# Side-chain swaps in a minibinder for L-rhamnose mutarotase

The target is L-rhamnose mutarotase from Clostridia.

Target sequence: MRVGFKLKLKNENVQEEYKKRHDQLWPEMLEVLDKAGIKNYSIWNSGQDLFGYYEVEDLDYSDRVQAESEIVAKWNVYMQDLLESRVDDDSNVFPVKEAMDLMFYKK

Starting minibinder: QPVEFNESPEEIERSKEIMREFFKKIIDLPKEEAKKEIREFKEENKKESEAFQQFLRLVAYVILRHHRGGVSREAAIRIMKKFGYA

Here is the predicted structure of the unmutated complex.
Amino acid sequence: MRVGFKLKLKNENVQEEYKKRHDQLWPEMLEVLDKAGIKNYSIWNSGQDLFGYYEVEDLDYSDRVQAESEIVAKWNVYMQDLLESRVDDDSNVFPVKEAMDLMFYKK
Amino acid sequence: QPVEFNESPEEIERSKEIMREFFKKIIDLPKEEAKKEIREFKEENKKESEAFQQFLRLVAYVILRHHRGGVSREAAIRIMKKFGYA
Repeated sequence: MRVGFKLKLKNENVQEEYKKRHDQLWPEMLEVLDKAGIKNYSIWNSGQDLFGYYEVEDLDYSDRVQAESEIVAKWNVYMQDLLESRVDDDSNVFPVKEAMDLMFYKK
Repeated sequence: QPVEFNESPEEIERSKEIMREFFKKIIDLPKEEAKKEIREFKEENKKESEAFQQFLRLVAYVILRHHRGGVSREAAIRIMKKFGYA
């Protein structure tokens, strides 16, 4: 299964820090991604927009592994200062994240 | 990359004990009451150490994720135990 998602940086001044943190991704996060069965994971930037892509055989299992991970929680809290948050009562905690539809795939 | 903390192990453990009590207080509150308690707790403790602030951000994240249906009560407790907050 192929998954695409979109995030938004708070501004263009944090692009370098966003890349730096991912270049230094915690070994524990790599282990969680492996446990979740996530493969071919890439994140792309243009302006304030971030576009993520990954492949996984069982999305429900992957989502549960990540949701129940204390390491993912630490990572998401660590990344809060770089990402635009949702606009609601608790918007400062969760980033704006949008699912994207697959429009084309060539094997 | 984990943030390195300057606090002593004893100060860190005391902060975790405070988070255990706070989590226990708010995990079963209705959503709007839990949000209010988090806002008030943040304001009351805004001068606390960096370790304290990081622990509070983690508690708030897990509680609010639970209230959005993103993690079960039981999974939230398991996560908090791994942090030392339950």

All structures here are computed, and every verdict on binding is a prediction drawn from them, not a measurement.

## The N-terminal loop and helix 3

The first mutant is P2Y, in the binder's N-terminal loop, where the proline rests against target W26. Predicted binding is essentially unchanged, so the starting design remains the parent, meaning the best design so far. The tyrosine finds no lasting partner, which suggests that the proline's contact is worth little.

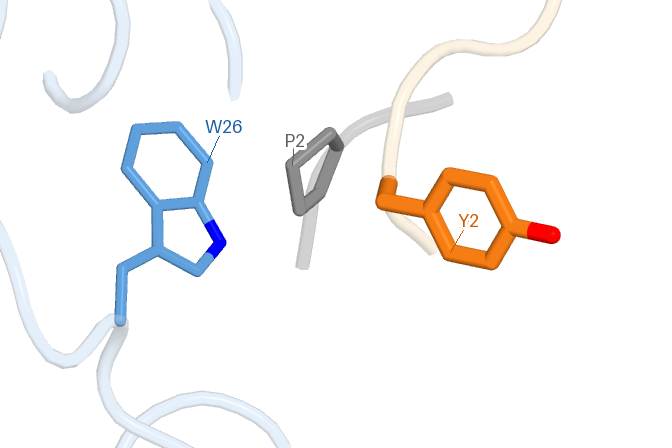
P2Y beside target W26, with the old side chain in gray, the new one in orange and the target in blue. The close-ups each come from a single predicted structure, whose polar contacts are dashed; the discussion ignores those that don't recur across predictions.

Y61I+R65A changes two residues on binder helix 3. Y61 lies against target A73, N76, V77, V93 and F94 and hydrogen-bonds to N76, while R65 leans on target F94. The pair is predicted to bind far worse, and no reliable bound arrangement emerges. Losing the ring and its hydroxyl is a plausible cause, but the two swaps cannot be separated here.

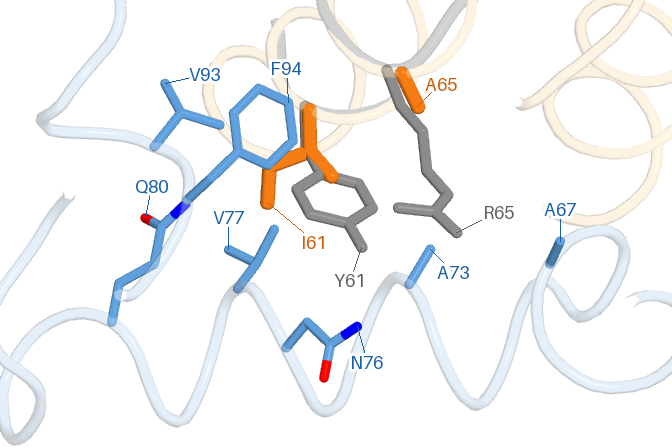
Y61I+R65A laid onto the parent's pose, with target residues including N76, V77, V93 and F94.

L58M replaces a helix 3 leucine that sits against target K74 and V77. Predicted affinity falls. Methionine keeps both partners and also reaches target A73, so lost contacts are not the explanation. Its more flexible chain may cost more to hold in place.

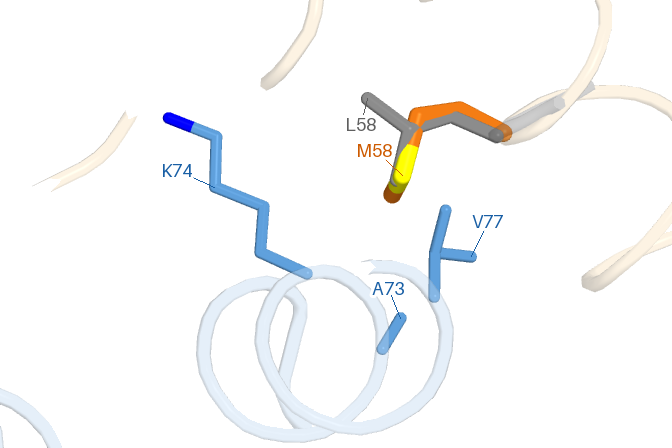
L58M with target A73, K74 and V77.

L58A trims the same leucine, the one facing target K74 and V77, to a methyl group. Predicted binding is much weaker, and the binder can no longer be placed with confidence. Alanine is probably too short to cover the valine and the hydrocarbon stem of the lysine.

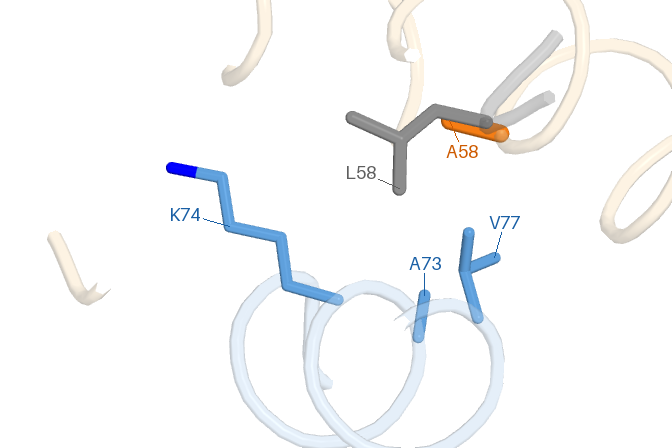
L58A facing target A73, K74 and V77.

## Helix 4 and the target's glutamates

F83Y adds a hydroxyl to a binder ring that lies along target E70 and K74. The swap is computed to be strongly unfavorable. Yet the tyrosine keeps both contacts and hydrogen-bonds to the backbone of E70, while binder L58 picks up target A73. The contacts do not explain this result; perhaps the new bond fails to repay the cost of stripping water from the hydroxyl.

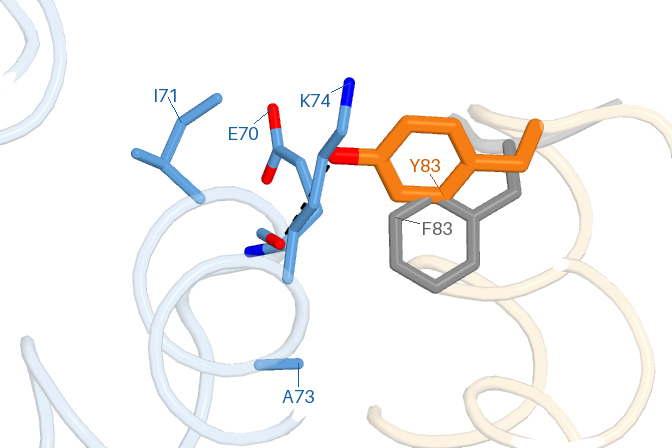
F83Y among target E70, I71, A73 and K74.

F83R puts a positive charge in place of that ring, next to target E70 and K74. Predicted affinity falls sharply, with no convincing model of the complex. Arginine could in principle pair with the glutamate, but it would also approach the lysine, and the site seems to prefer a nonpolar ring.

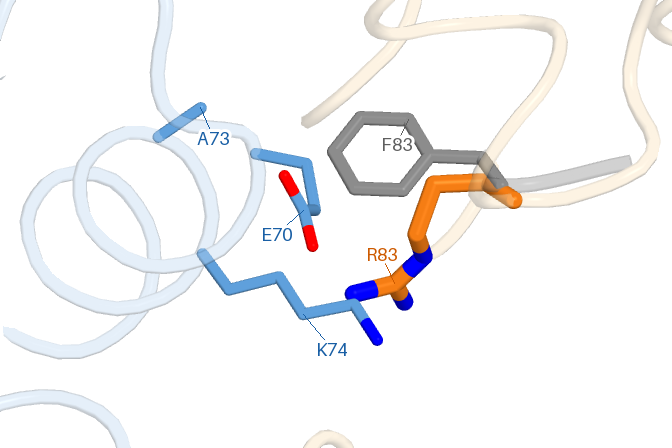
F83R laid onto the parent's pose, near target E70, A73 and K74.

Earlier in helix 4, A75V enlarges an alanine that touches target E68. This mutant is predicted to bind much worse. Valine still meets E68, and binder V71 gains target A67, so nothing obvious is lost. A side chain branched at its first carbon may crowd this spot, and it also suits a helix less well.

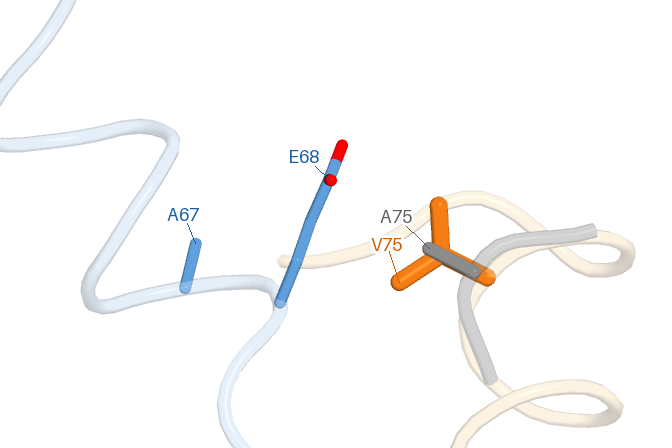
A75V next to target A67 and E68.

A75K gives the same position, which abuts target E68, a long cationic chain. It is predicted to be very harmful, and the binder settles into no dependable position. Taken with the valine result, this suggests that small size matters more here than complementary charge.

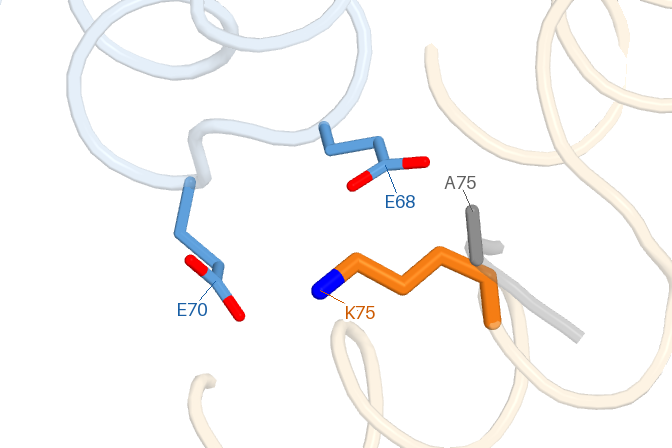
A75K with target E68 and E70.

## The nonpolar surface around target V77 and F94

Back on helix 3, L64M alters a leucine in contact with V93 and F94 of a target loop. The swap is predicted to be harmless but brings no gain, so the parent keeps leucine. Methionine touches the same residues, and the loop may simply accommodate either shape.

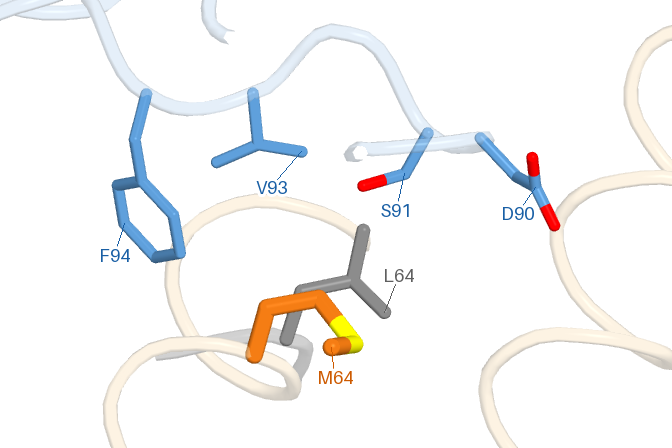
L64M beside target D90, S91, V93 and F94.

R57H+F83Y combines a swap at R57, which lies against target V77, with the tyrosine swap at F83, the partner of target E70 and K74. Predicted binding is far weaker, and the modeled complex is too uncertain to read. F83Y alone could account for that, so little can be concluded about histidine at 57.

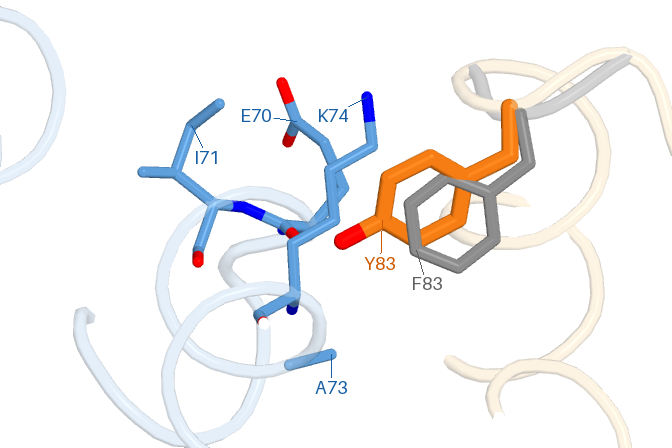
The F83Y swap of R57H+F83Y laid onto the parent's pose, with target E70, I71, A73 and K74.

Q1S+Q54F replaces two glutamines: Q1 only grazes target Q24 and W26, and Q54, on helix 3, just reaches target V77. Predicted affinity rises greatly, and this mutant becomes the parent. F54 lies against target K74, V77 and Y78, S1 makes a backbone hydrogen bond to target W26, and binder V3 now meets W26 too. The phenyl ring plausibly extends the nonpolar face of helix 3, although this mutant alone cannot assign the credit.

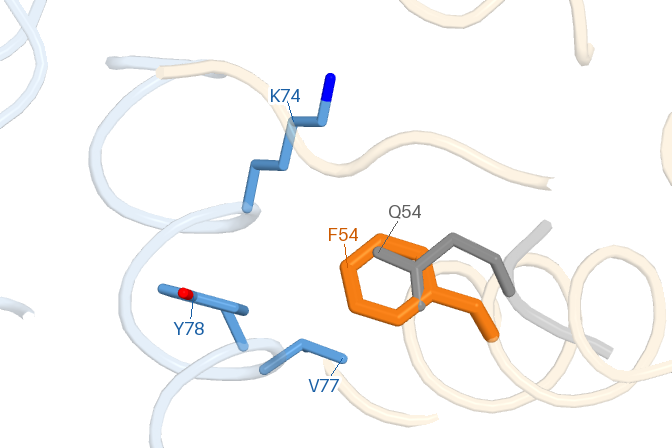
The Q54F swap with target K74, V77 and Y78.

On that parent, R65L exchanges the arginine resting on target F94 for leucine. It is predicted to bind better and is carried forward. Leucine keeps the F94 contact, binder V71 gains target E68, and binder F83 gains target A73, while binder K35 loses its contact and salt bridge with target D90. A compact hydrocarbon probably suits the aromatic neighbor better than a charged chain, though the shifts elsewhere may contribute.

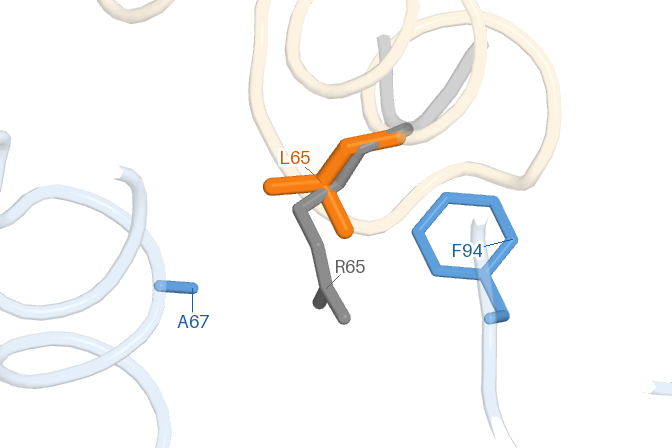
R65L with target A67 and F94.

## Charged edges and the face of helix 3

R78V removes the helix 4 arginine that forms a salt bridge with target E68. Predicted binding hardly moves, and the parent stays as it is. Valine makes no steady contact, and binder F83 slips away from target A73. The salt bridge apparently adds little, as is common when water competes for both charges.

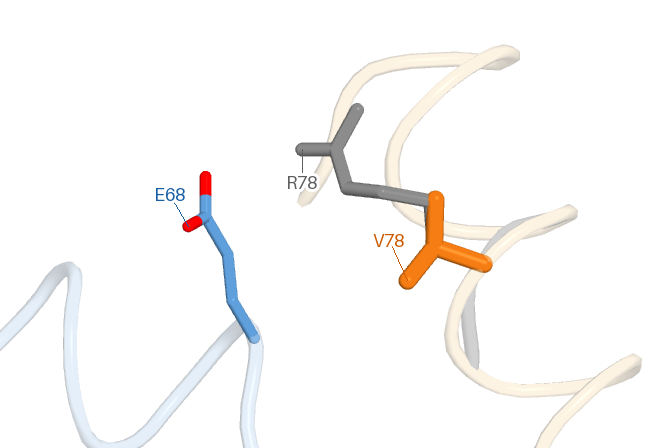
R78V opposite target E68.

K35E+Y61I reverses the charge of a helix 2 lysine that now only brushes target D88, and replaces the tyrosine spanning target A73, N76, V77, V93 and F94. The combination is computed to be highly unfavorable and yields no trustworthy pose. Both mutants containing Y61I fare badly, which points toward the tyrosine, but a glutamate near the target's acidic loop could also be repelled.

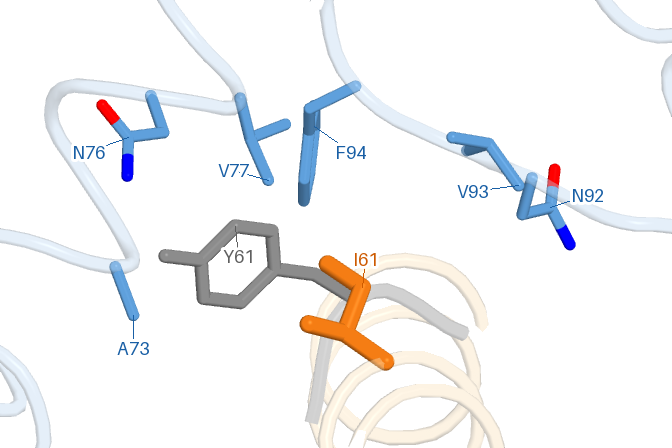
The Y61I swap amid target A73, N76, V77, N92, V93 and F94.

In S1Q+R68K, the serine that bonds to target W26 reverts to glutamine, and lysine replaces a helix 3 arginine that touches target F94 close to the like-charged target R86. Predicted affinity holds level, and neither swap is kept. K68 retains F94 without the close approach to R86, Q1 merely skims target E28, and binder F83 loses target A73. Either both swaps matter little or small effects cancel.

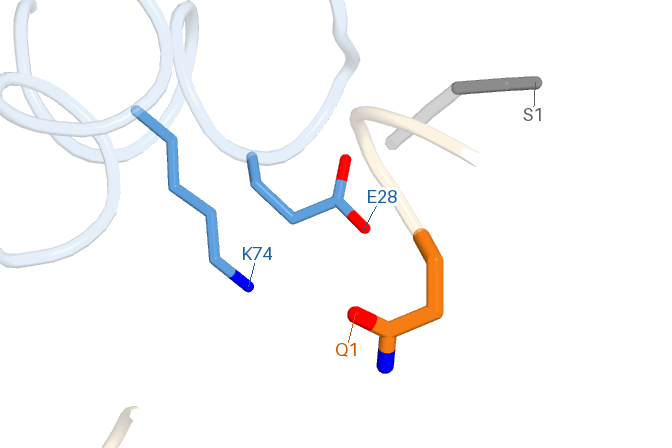
The S1Q swap, with the parent laid onto the new pose and target E28 and K74 drawn.

I63V shortens a helix 3 residue that has no consistent contact with the target. The change is computed to be neutral and is not adopted. Valine makes no contact either, so the missing carbon presumably leaves the binding face undisturbed.

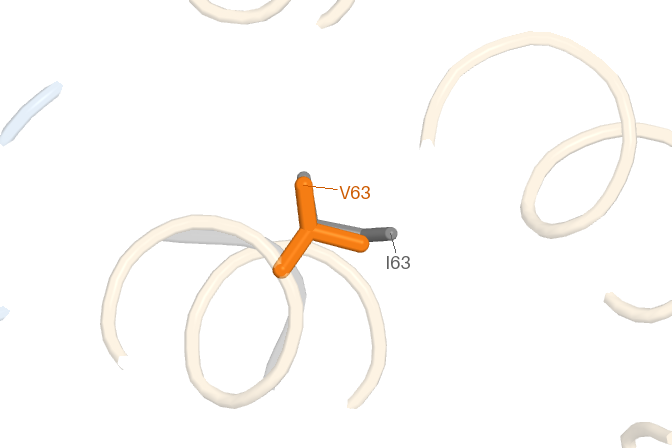
I63V, with no target residue near enough to draw.

## The N-terminus and the middle of helix 3

S1Q now comes alone, replacing the serine whose backbone hydrogen-bonds to target W26. This mutant is predicted to bind about as well as the parent, which keeps its serine. Glutamine only glances off W26, and binder F83 again loses target A73. Since the hydrogen bond seems dispensable, Q54F most likely supplies the large predicted gain of Q1S+Q54F.

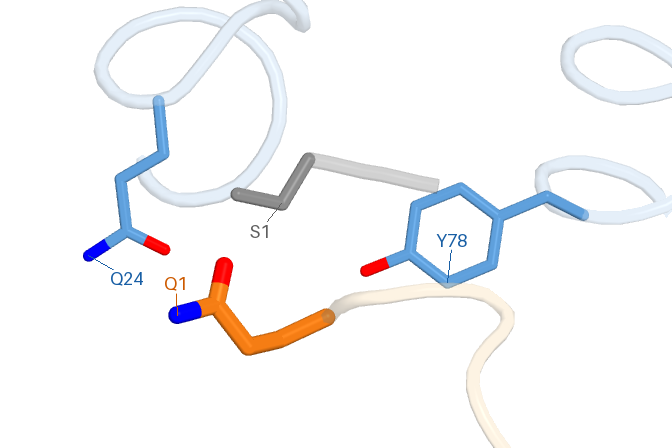
S1Q near target Q24 and Y78, with the parent laid onto the new pose.

Y61V+L64M alters two residues that share target V93 and F94, with Y61 also reaching target A73, N76 and V77. Predicted affinity drops steeply. M64 keeps the leucine's partners, but V61 holds only V77 and V93, and the hydrogen bond to N76 is gone. Binder L65 trades target F94 for A67, and binder L58 gains target A73. Because L64M alone is neutral on the starting design, the likely cause is a valine too short to do the tyrosine's job.

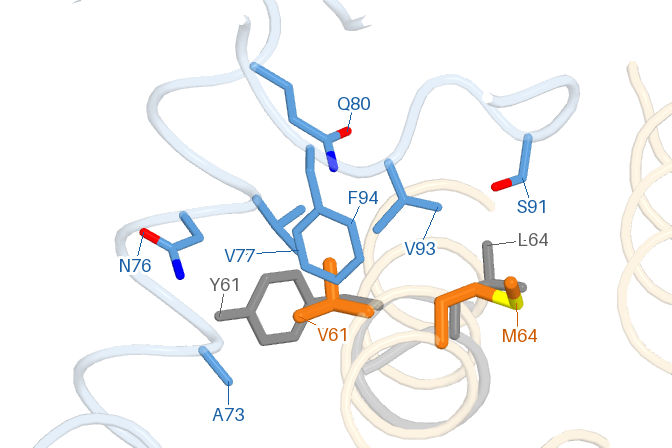
Y61V+L64M with target residues including A73, N76, V77, V93 and F94.

S1I+L58W puts isoleucine in place of the serine bonded to target W26, and tryptophan in place of the leucine against target K74 and V77. Together they are predicted to be very harmful. I1 scarcely reaches target Q24 and W26, W58 contacts target A73 and V77 but not K74, and binder F83 loses A73. Position 1 tolerates glutamine, so the bulky indole is the likelier culprit, though neither swap is tested alone.

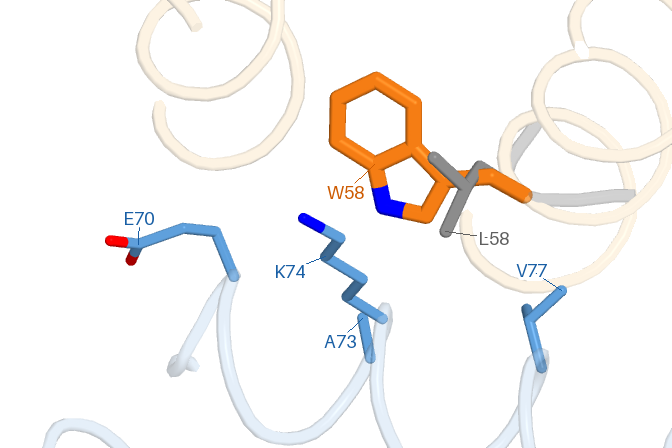
The L58W swap with target E70, A73, K74 and V77.

## The interface as a whole

The best design is Q1S+Q54F+R65L, which has a confidently modeled interface and is predicted to bind far better than the start.

Final minibinder: SPVEFNESPEEIERSKEIMREFFKKIIDLPKEEAKKEIREFKEENKKESEAFQFFLRLVAYVILLHHRGGVSREAAIRIMKKFGYA

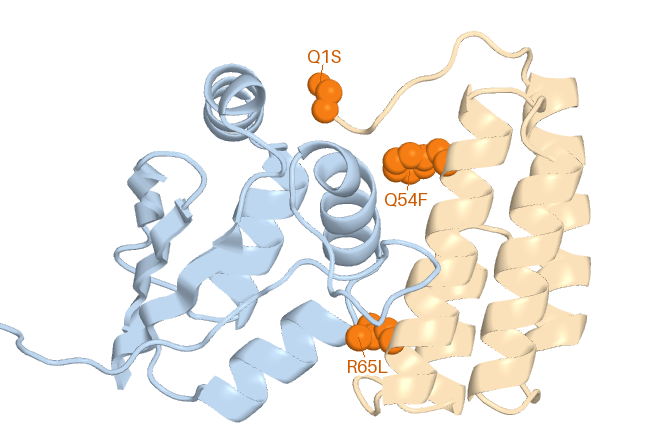
The final complex, with the target in pale blue, the binder in pale orange and the side chains that differ from the start as orange spheres.

The predictions favor a largely nonpolar face on binder helix 3, covering the target from K74, V77 and Y78 across to V93 and F94. That means a phenyl ring at binder position 54, leucine at 58 and leucine over arginine at 65. Tyrosine at 61 appears central, bridging the target's helix and loop while hydrogen-bonding to N76. Position 64 accepts leucine or methionine.

On helix 4, they favor a small alanine at 75 and an unsubstituted phenylalanine at 83, even though the neighboring target residues are charged. Binder positions 1, 2, 63, 68 and 78 each tolerate a swap and look like places with room to vary.

The changes to avoid, by these predictions, are shrinking or reshaping binder L58, replacing Y61 with a short branched chain, enlarging A75, and adding a hydroxyl or a charge at 83. In these models the target rewards well-fitted nonpolar side chains more than attempts to match its surface charges.